Mutating an antibody Fv against a Lactobacillales domain protein

The starting design is an antibody Fv that sits against a largely helical face of its target, a domain protein from Lactobacillales, and makes nearly all its contacts through the heavy chain. All structures and outcomes here are model predictions, and none comes from an experiment.

Target sequence: MTTDVEKQDVTTVFWTNVEWHLENKGWTWRNAFGYQGSIYKQKQSNISLAKVQEVATKLGIDDYAILFEEIPEIREVSK

Starting design: VH: EVQLVQSGAEVKKPGESLKISCKGSGYRFAVQNLGWVRQMPGKGLEWMGIIYLIDLETRYSPSFQGQVTISADKSITTAYLQWSSLKASDTAMYYCARATVKRALSYWGQGTLVTVSS VL: DIVMTQTPLSSPVTLGQPASISCRSSQSLDHDNDETYLSWLQQRPGQPPRLLIYDISKRASGVPDRFSGSGAGTDFTLKISRVEAEDVGVYYCMQFQRLTATFGGGTKVEIK

Numbering is sequential along each chain, with no antibody scheme applied. Binder residues are marked heavy or light, and unmarked residues belong to the target. Heavy CDR1 lies across target Trp20, His21, Asn24 and Ile66. Heavy CDR2 brings acidic side chains to Lys25, while heavy CDR3 brings basic ones to Glu23, Glu73 and Glu76. Light Leu99 rests on Asn24 and Lys25.

Trial 1 changes heavy valine 31 to isoleucine. The valine, in CDR1, nestles against Trp20, His21 and Ile66. With this mutation the Fv is predicted to bind about as strongly, so it is not kept. Isoleucine touches only His21, which suggests that extra hydrocarbon does not improve the fit.

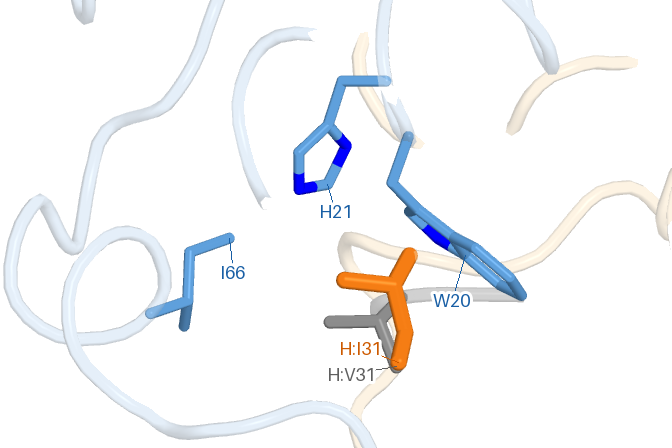
Heavy valine 31 to isoleucine near Trp20, His21 and Ile66, with the old side chain gray, the new one orange and target residues blue. The close-ups each come from a single predicted structure, whose polar contacts are dashed; the text counts only contacts that most of the models share.

Trial 2 changes heavy arginine 28 to tyrosine and heavy asparagine 33 to aspartate, both in CDR1. The arginine forms salt bridges with Asp63 and Glu69, and the asparagine hydrogen bonds to the Asn24 backbone. Modelled binding moves downward, and the starting design stays. No reliable pose emerges, so lost charge pairing and a lost hydrogen bond donor are only possible causes.

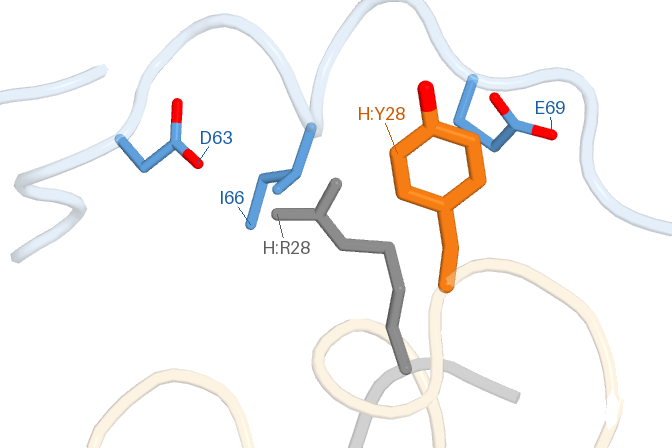
Heavy arginine 28 to tyrosine, with target Asp63, Ile66 and Glu69.

Trial 3 changes heavy threonine 100 to lysine in CDR3, where the threonine only grazes Trp20, Asn24 and Glu73. Modelled with the target, the variant seems no different as a binder and is set aside. Lysine reaches Glu73 and pairs with Glu76, but the pose shifts and heavy Val31 leaves His21 and Ile66. The gains and losses may cancel.

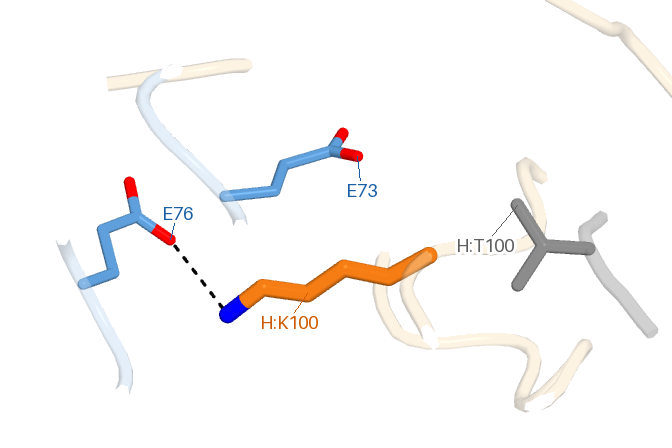
Heavy threonine 100 to lysine near target Glu73 and Glu76, with the old binder overlaid on the new pose.

Trial 4 changes heavy aspartate 55 to methionine in CDR2, plus heavy serine 106 to asparagine and heavy tyrosine 107 to proline in CDR3. The aspartate pairs with Lys25, the serine brushes Glu73, and the tyrosine hydrogen bonds to Glu76. The prediction flags this as probably looser than the best design so far, and it is dropped. The pose is too uncertain to read, though removing polar partners or constraining the loop with proline could each hurt.

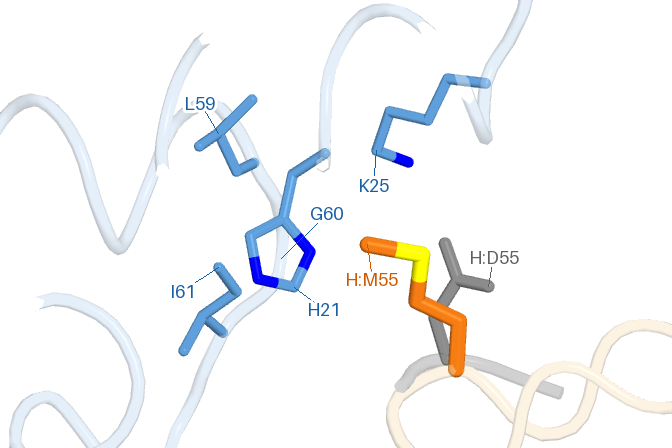
Heavy aspartate 55 to methionine, with target His21, Lys25 and Ile61.

Trial 5 changes heavy arginine 103 to lysine. This CDR3 arginine lies against Glu73 and Val77 and forms a salt bridge with Glu76. Predicted affinity is essentially unaltered, and arginine stays. Lysine finds no lasting contact, so positive charge near this acidic surface may be enough here.

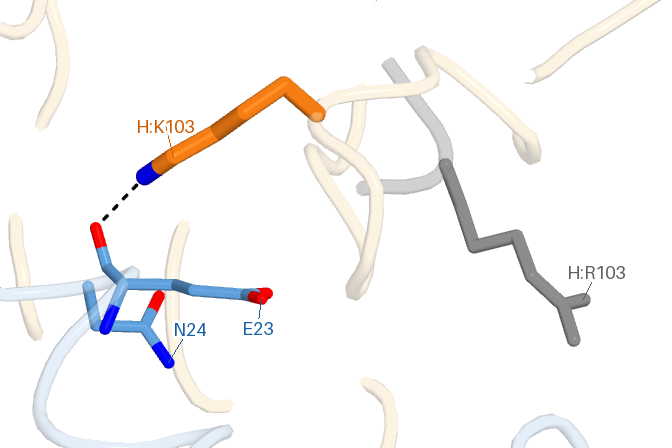
Heavy arginine 103 to lysine near target Glu23 and Asn24, with the old binder overlaid on the new pose.

Trial 6 changes heavy tyrosine 27 to glycine and heavy valine 31 to leucine. The CDR1 tyrosine bonds to the Glu70 backbone and rests on Pro72, while the valine meets Trp20, His21 and Ile66. So mutated, the Fv is expected to bind about as well, and neither change is kept. Glycine makes no steady contact, leucine retains only Trp20, and the shifted pose takes heavy Asn33 off Asn24. The contacts do not explain why this costs so little.

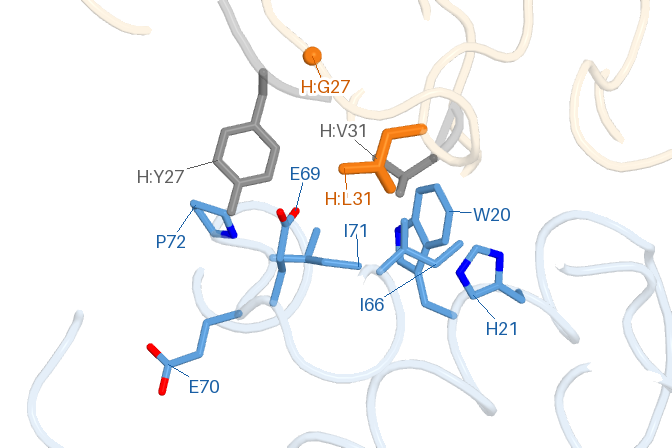
Heavy valine 31 to leucine and tyrosine 27 to glycine, with target Trp20, His21, Ile66, Glu70 and Pro72.

Trial 7 changes heavy isoleucine 54 to glutamine, at a CDR2 position touching Ile61 and Ile66. Computed binding moves neither up nor down, leaving the starting design in place. In a shifted pose, glutamine still touches Ile61 and bonds to the Gly60 backbone, apparently trading hydrophobic contact for a polar one.

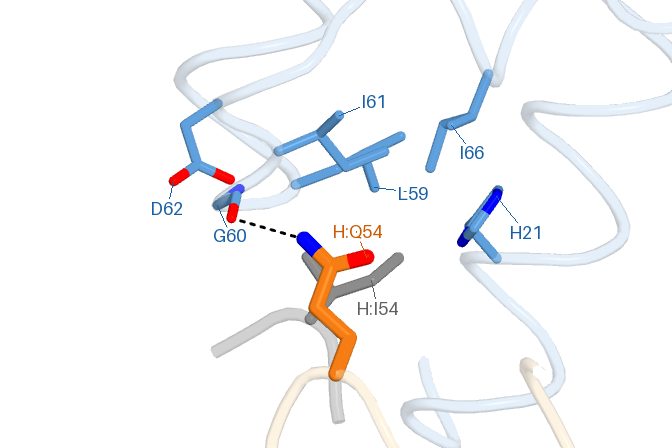
Heavy isoleucine 54 to glutamine, with target Gly60, Ile61 and Ile66.

Trial 8 changes heavy valine 31 to asparagine and heavy serine 106 to aspartate. The valine sits among Trp20, His21 and Ile66, and the serine hardly reaches Glu73. In the modelled complex this looks like a far stronger binder, and both mutations carry forward. Heavy Asn31 hydrogen bonds to Trp20 and Asn24 through its backbone and to His21 through its side chain, while touching Ile66 and Ile71. Heavy Tyr52 gives up its own bond to His21, and heavy Asp106 has no steady partner. The new polar network is the likelier explanation, but neither mutation is tested alone.

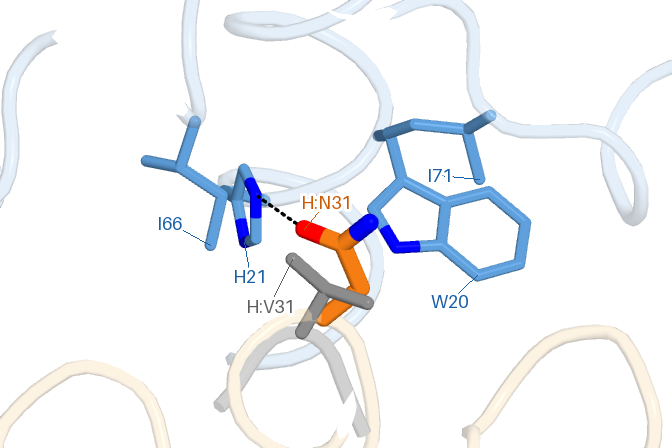
Heavy valine 31 to asparagine, with target Trp20, His21, Ile66 and Ile71.

Trial 9 changes heavy asparagine 33 to aspartate and heavy arginine 98 to lysine. The asparagine now just skims Asn24, and the CDR3 arginine forms a salt bridge with Glu73. The model marks the pair as probably far looser than the best design so far, so both are discarded. There is no trustworthy pose. Added negative charge near an acidic target and the shorter reach of lysine are both plausible causes.

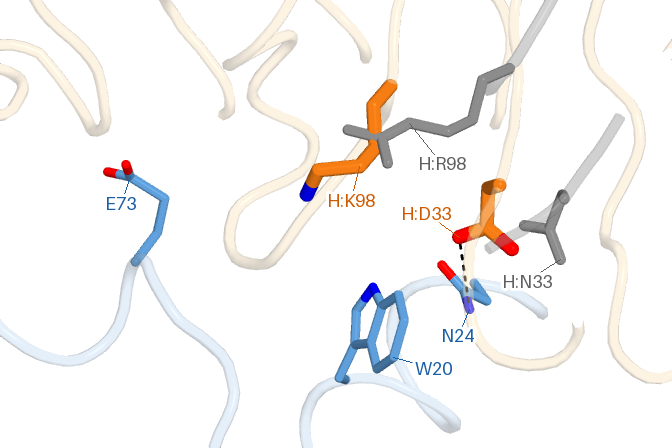
Heavy asparagine 33 to aspartate and arginine 98 to lysine, with target Trp20, Asn24 and Glu73.

Trial 10 changes heavy arginine 103 to alanine, where the arginine pairs with Glu76. Predicted affinity is severely compromised, and arginine is retained. Alanine holds no contact, the pose shifts, and heavy Asn31 loses its bond to His21. Given that lysine is tolerated in the starting design, positive charge here may help steady this version of the interface.

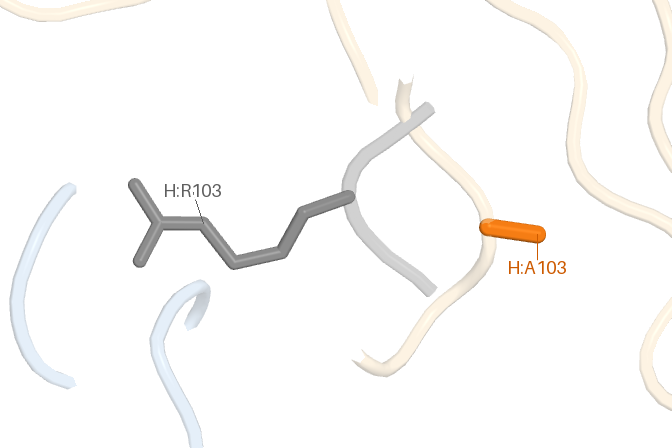
Heavy arginine 103 to alanine, with the old binder overlaid on the new pose and no target residue close enough to draw.

Trial 11 changes heavy tyrosine 52 to asparagine in CDR2, where the ring leans on Lys25. With this mutation the Fv is predicted to bind more strongly, making it the best design so far. Asparagine hydrogen bonds to the Asn24 backbone, although heavy Glu57 loses its salt bridge to Lys25 and heavy Ile54 leaves Ile66. A short amide probably suits this accessible stretch of backbone better than a bulky ring.

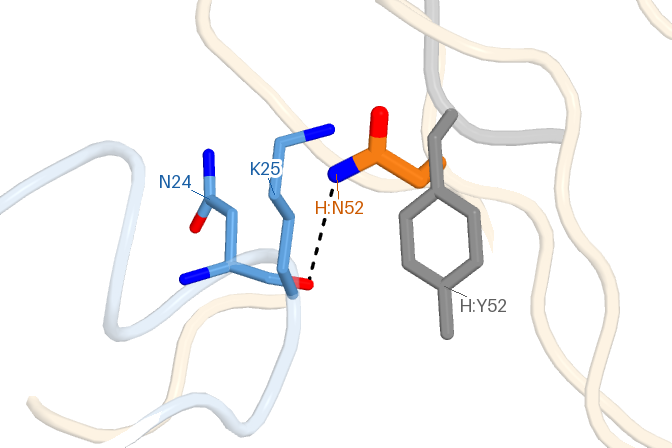
Heavy tyrosine 52 to asparagine, with target Asn24 and Lys25.

Trial 12 changes heavy arginine 28 to tyrosine, heavy glutamine 32 to isoleucine and heavy arginine 103 to tyrosine. Heavy Arg28 pairs with Asp63 and Glu69, heavy Arg103 pairs with Glu76, and the CDR1 glutamine lightly touches Trp20, Asn24 and Glu73. Modelled binding falls sharply, and none is kept. In a shifted pose, heavy Tyr28 rests on Ile66 and heavy Tyr103 on Trp20 and Glu73, while isoleucine finds no stable partner. Heavy Lys102 also loses its salt bridge to Glu23. Aromatic packing seems a poor replacement for these charge pairs, though the blame cannot be divided.

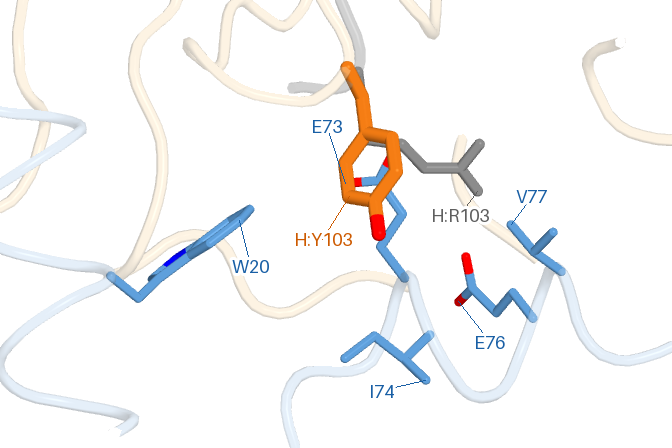
Heavy arginine 103 to tyrosine, with target Trp20, Glu73 and Glu76.

Trial 13 changes heavy threonine 100 to valine. The threonine now sits against Trp20. Modelled in complex, the variant appears a far weaker binder and is dropped. Valine lies on Pro72 and Ile74 in a shifted pose, and the salt bridges from heavy Arg98 to Glu73 and heavy Lys102 to Glu23 disappear. Valine is nearly the same shape as threonine, and lysine is tolerated in the starting design, so polarity may matter more than size here.

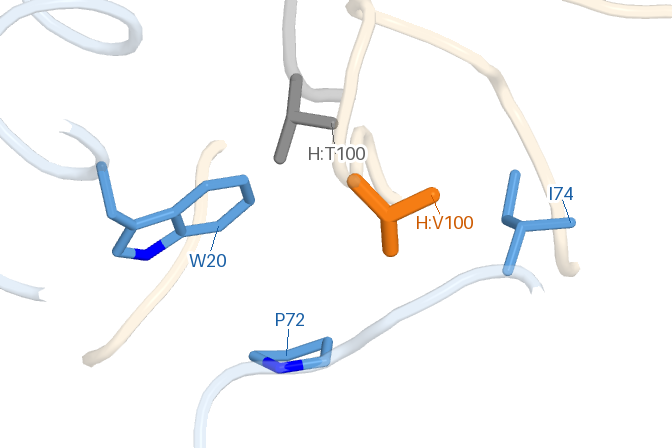
Heavy threonine 100 to valine near target Trp20, Pro72 and Ile74, with the old binder overlaid on the new pose.

Trial 14 changes heavy asparagine 33 to serine. The asparagine lies against Asn24 and bonds to its backbone. The prediction is for much looser binding than the best design so far, so asparagine stays. Serine touches Trp20 instead, and the shifted pose separates heavy Arg28 from Asp63, heavy Arg59 from the Lys25 backbone and heavy Lys102 from Glu23. Serine may be too short to make the amide's hydrogen bond.

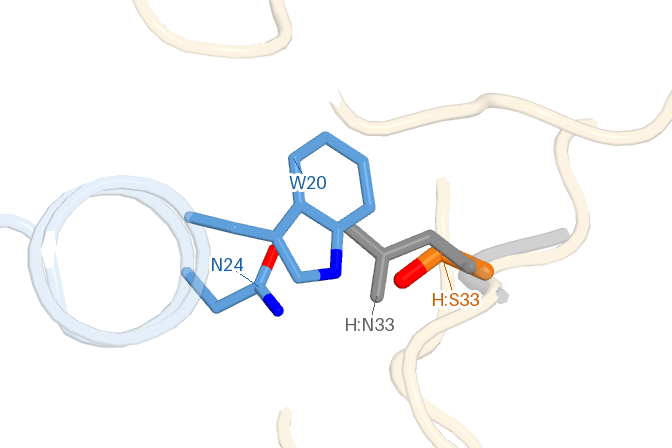
Heavy asparagine 33 to serine near target Trp20 and Asn24, with the old binder overlaid on the new pose.

Trial 15 changes heavy glutamine 32 to tyrosine, heavy isoleucine 54 to leucine and heavy valine 101 to proline. The glutamine grazes Trp20, Asn24 and Glu73, the isoleucine contacts His21, Gly60 and Ile61, and the CDR3 valine scarcely meets Glu23. Predicted affinity is improved, and all three carry forward. Tyrosine lies against Trp20 and Glu73 and hydrogen bonds to the latter, leucine touches His21 and Ile61, and proline settles on Glu23. The ring may fill underused space and proline may stiffen the loop, but no mutation can be credited alone.

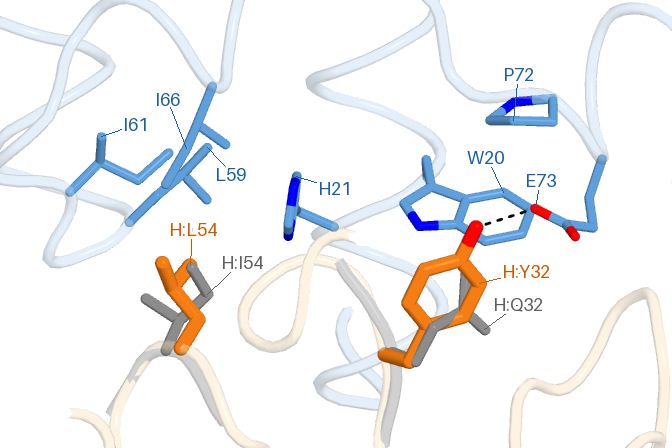
Heavy isoleucine 54 to leucine and glutamine 32 to tyrosine, with target Trp20, His21, Ile61 and Glu73.

Trial 16 changes heavy leucine 54 to isoleucine, heavy arginine 103 to alanine and light leucine 99 to serine. The heavy leucine touches His21 and Ile61, the arginine engages Glu73 and Glu76, and the light CDR3 leucine covers Asn24, Lys25 and Gly26. This Fv is expected to bind about as strongly as the best design so far, which stays. Alanine and serine make no lasting contacts, while in a shifted pose isoleucine adds Gly60 and Ile66 and heavy Pro101 reaches Trp20. That packing may compensate, but the contacts do not fully explain the contrast with trial 10.

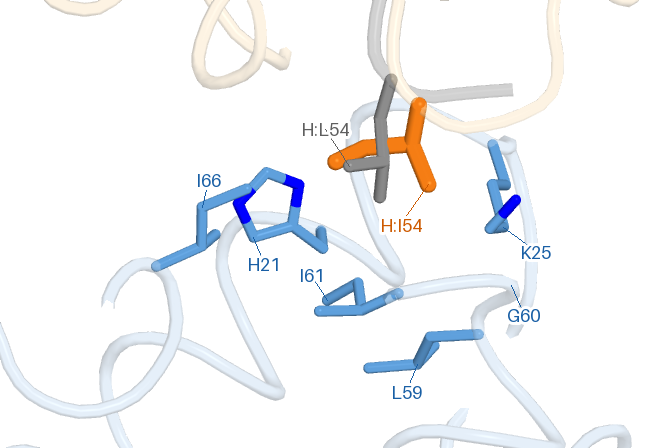
Heavy leucine 54 to isoleucine, with target His21, Gly60, Ile61 and Ile66.

Trial 17 changes heavy alanine 30 to serine and heavy asparagine 33 to aspartate. The CDR1 alanine brushes His21 and Ile66, and the asparagine bonds to the Asn24 backbone. Computed binding moves downward, and neither is kept. Serine sits much as alanine does. Aspartate still touches Asn24 but loses the hydrogen bond, and heavy Asn52 and heavy Arg59 lose their bonds to the target backbone too. Aspartate is the likelier cause, since a carboxylate cannot donate a hydrogen bond to a backbone carbonyl.

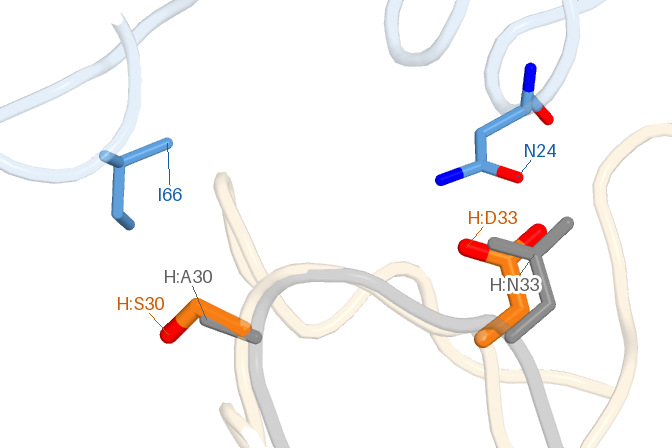
Heavy asparagine 33 to aspartate and alanine 30 to serine, with target Asn24 and Ile66.

The best design overall comes from trial 15 and is predicted to bind far better than the start, with a confidently modelled interface. It carries heavy Asn31, Tyr32, Asn52, Leu54, Pro101 and Asp106, with the light chain unchanged.

Final design: VH: EVQLVQSGAEVKKPGESLKISCKGSGYRFANYNLGWVRQMPGKGLEWMGIINLLDLETRYSPSFQGQVTISADKSITTAYLQWSSLKASDTAMYYCARATPKRALDYWGQGTLVTVSS VL: DIVMTQTPLSSPVTLGQPASISCRSSQSLDHDNDETYLSWLQQRPGQPPRLLIYDISKRASGVPDRFSGSGAGTDFTLKISRVEAEDVGVYYCMQFQRLTATFGGGTKVEIK

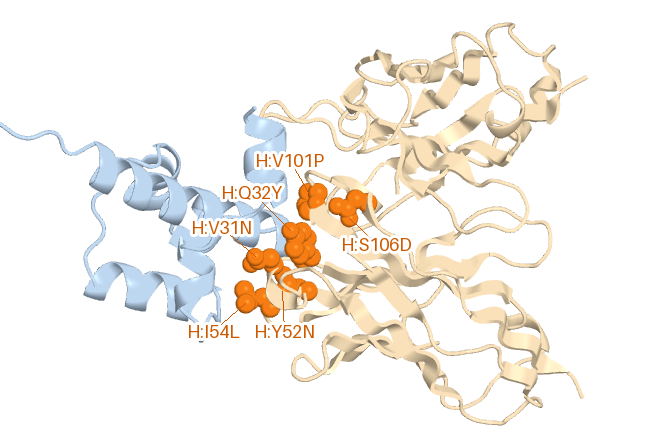
The whole final complex, with the target pale blue, the binder pale orange and side chains that differ from the start as orange spheres.

The predictions favor a binder that meets target Trp20, His21 and Asn24 with compact hydrogen bonding residues, namely asparagines at heavy 31, 33 and 52. The best design supports these with tyrosine at heavy 32, a polar threonine at heavy 100, proline at heavy 101 and an aliphatic side chain at heavy 54, a fairly tolerant position. Around that center, the predictions favor complementary charge: heavy Arg28 for Asp63 and Glu69, heavy Arg98 for Glu73, heavy Lys102 for Glu23, heavy Arg103 for Glu76, and heavy Asp55 for Lys25. The match is imperfect, since heavy Asp106 sits near Glu73 and light Glu35 near Glu23.

They disfavor serine at heavy 33, every combination tried with aspartate there, valine at heavy 100, and the combinations that replace salt-bridging arginines with tyrosine. Larger aliphatic residues at heavy 31 bring no predicted gain. Positive charge at heavy 103 is the safer choice, although the cost of removing it depends on the rest of the interface.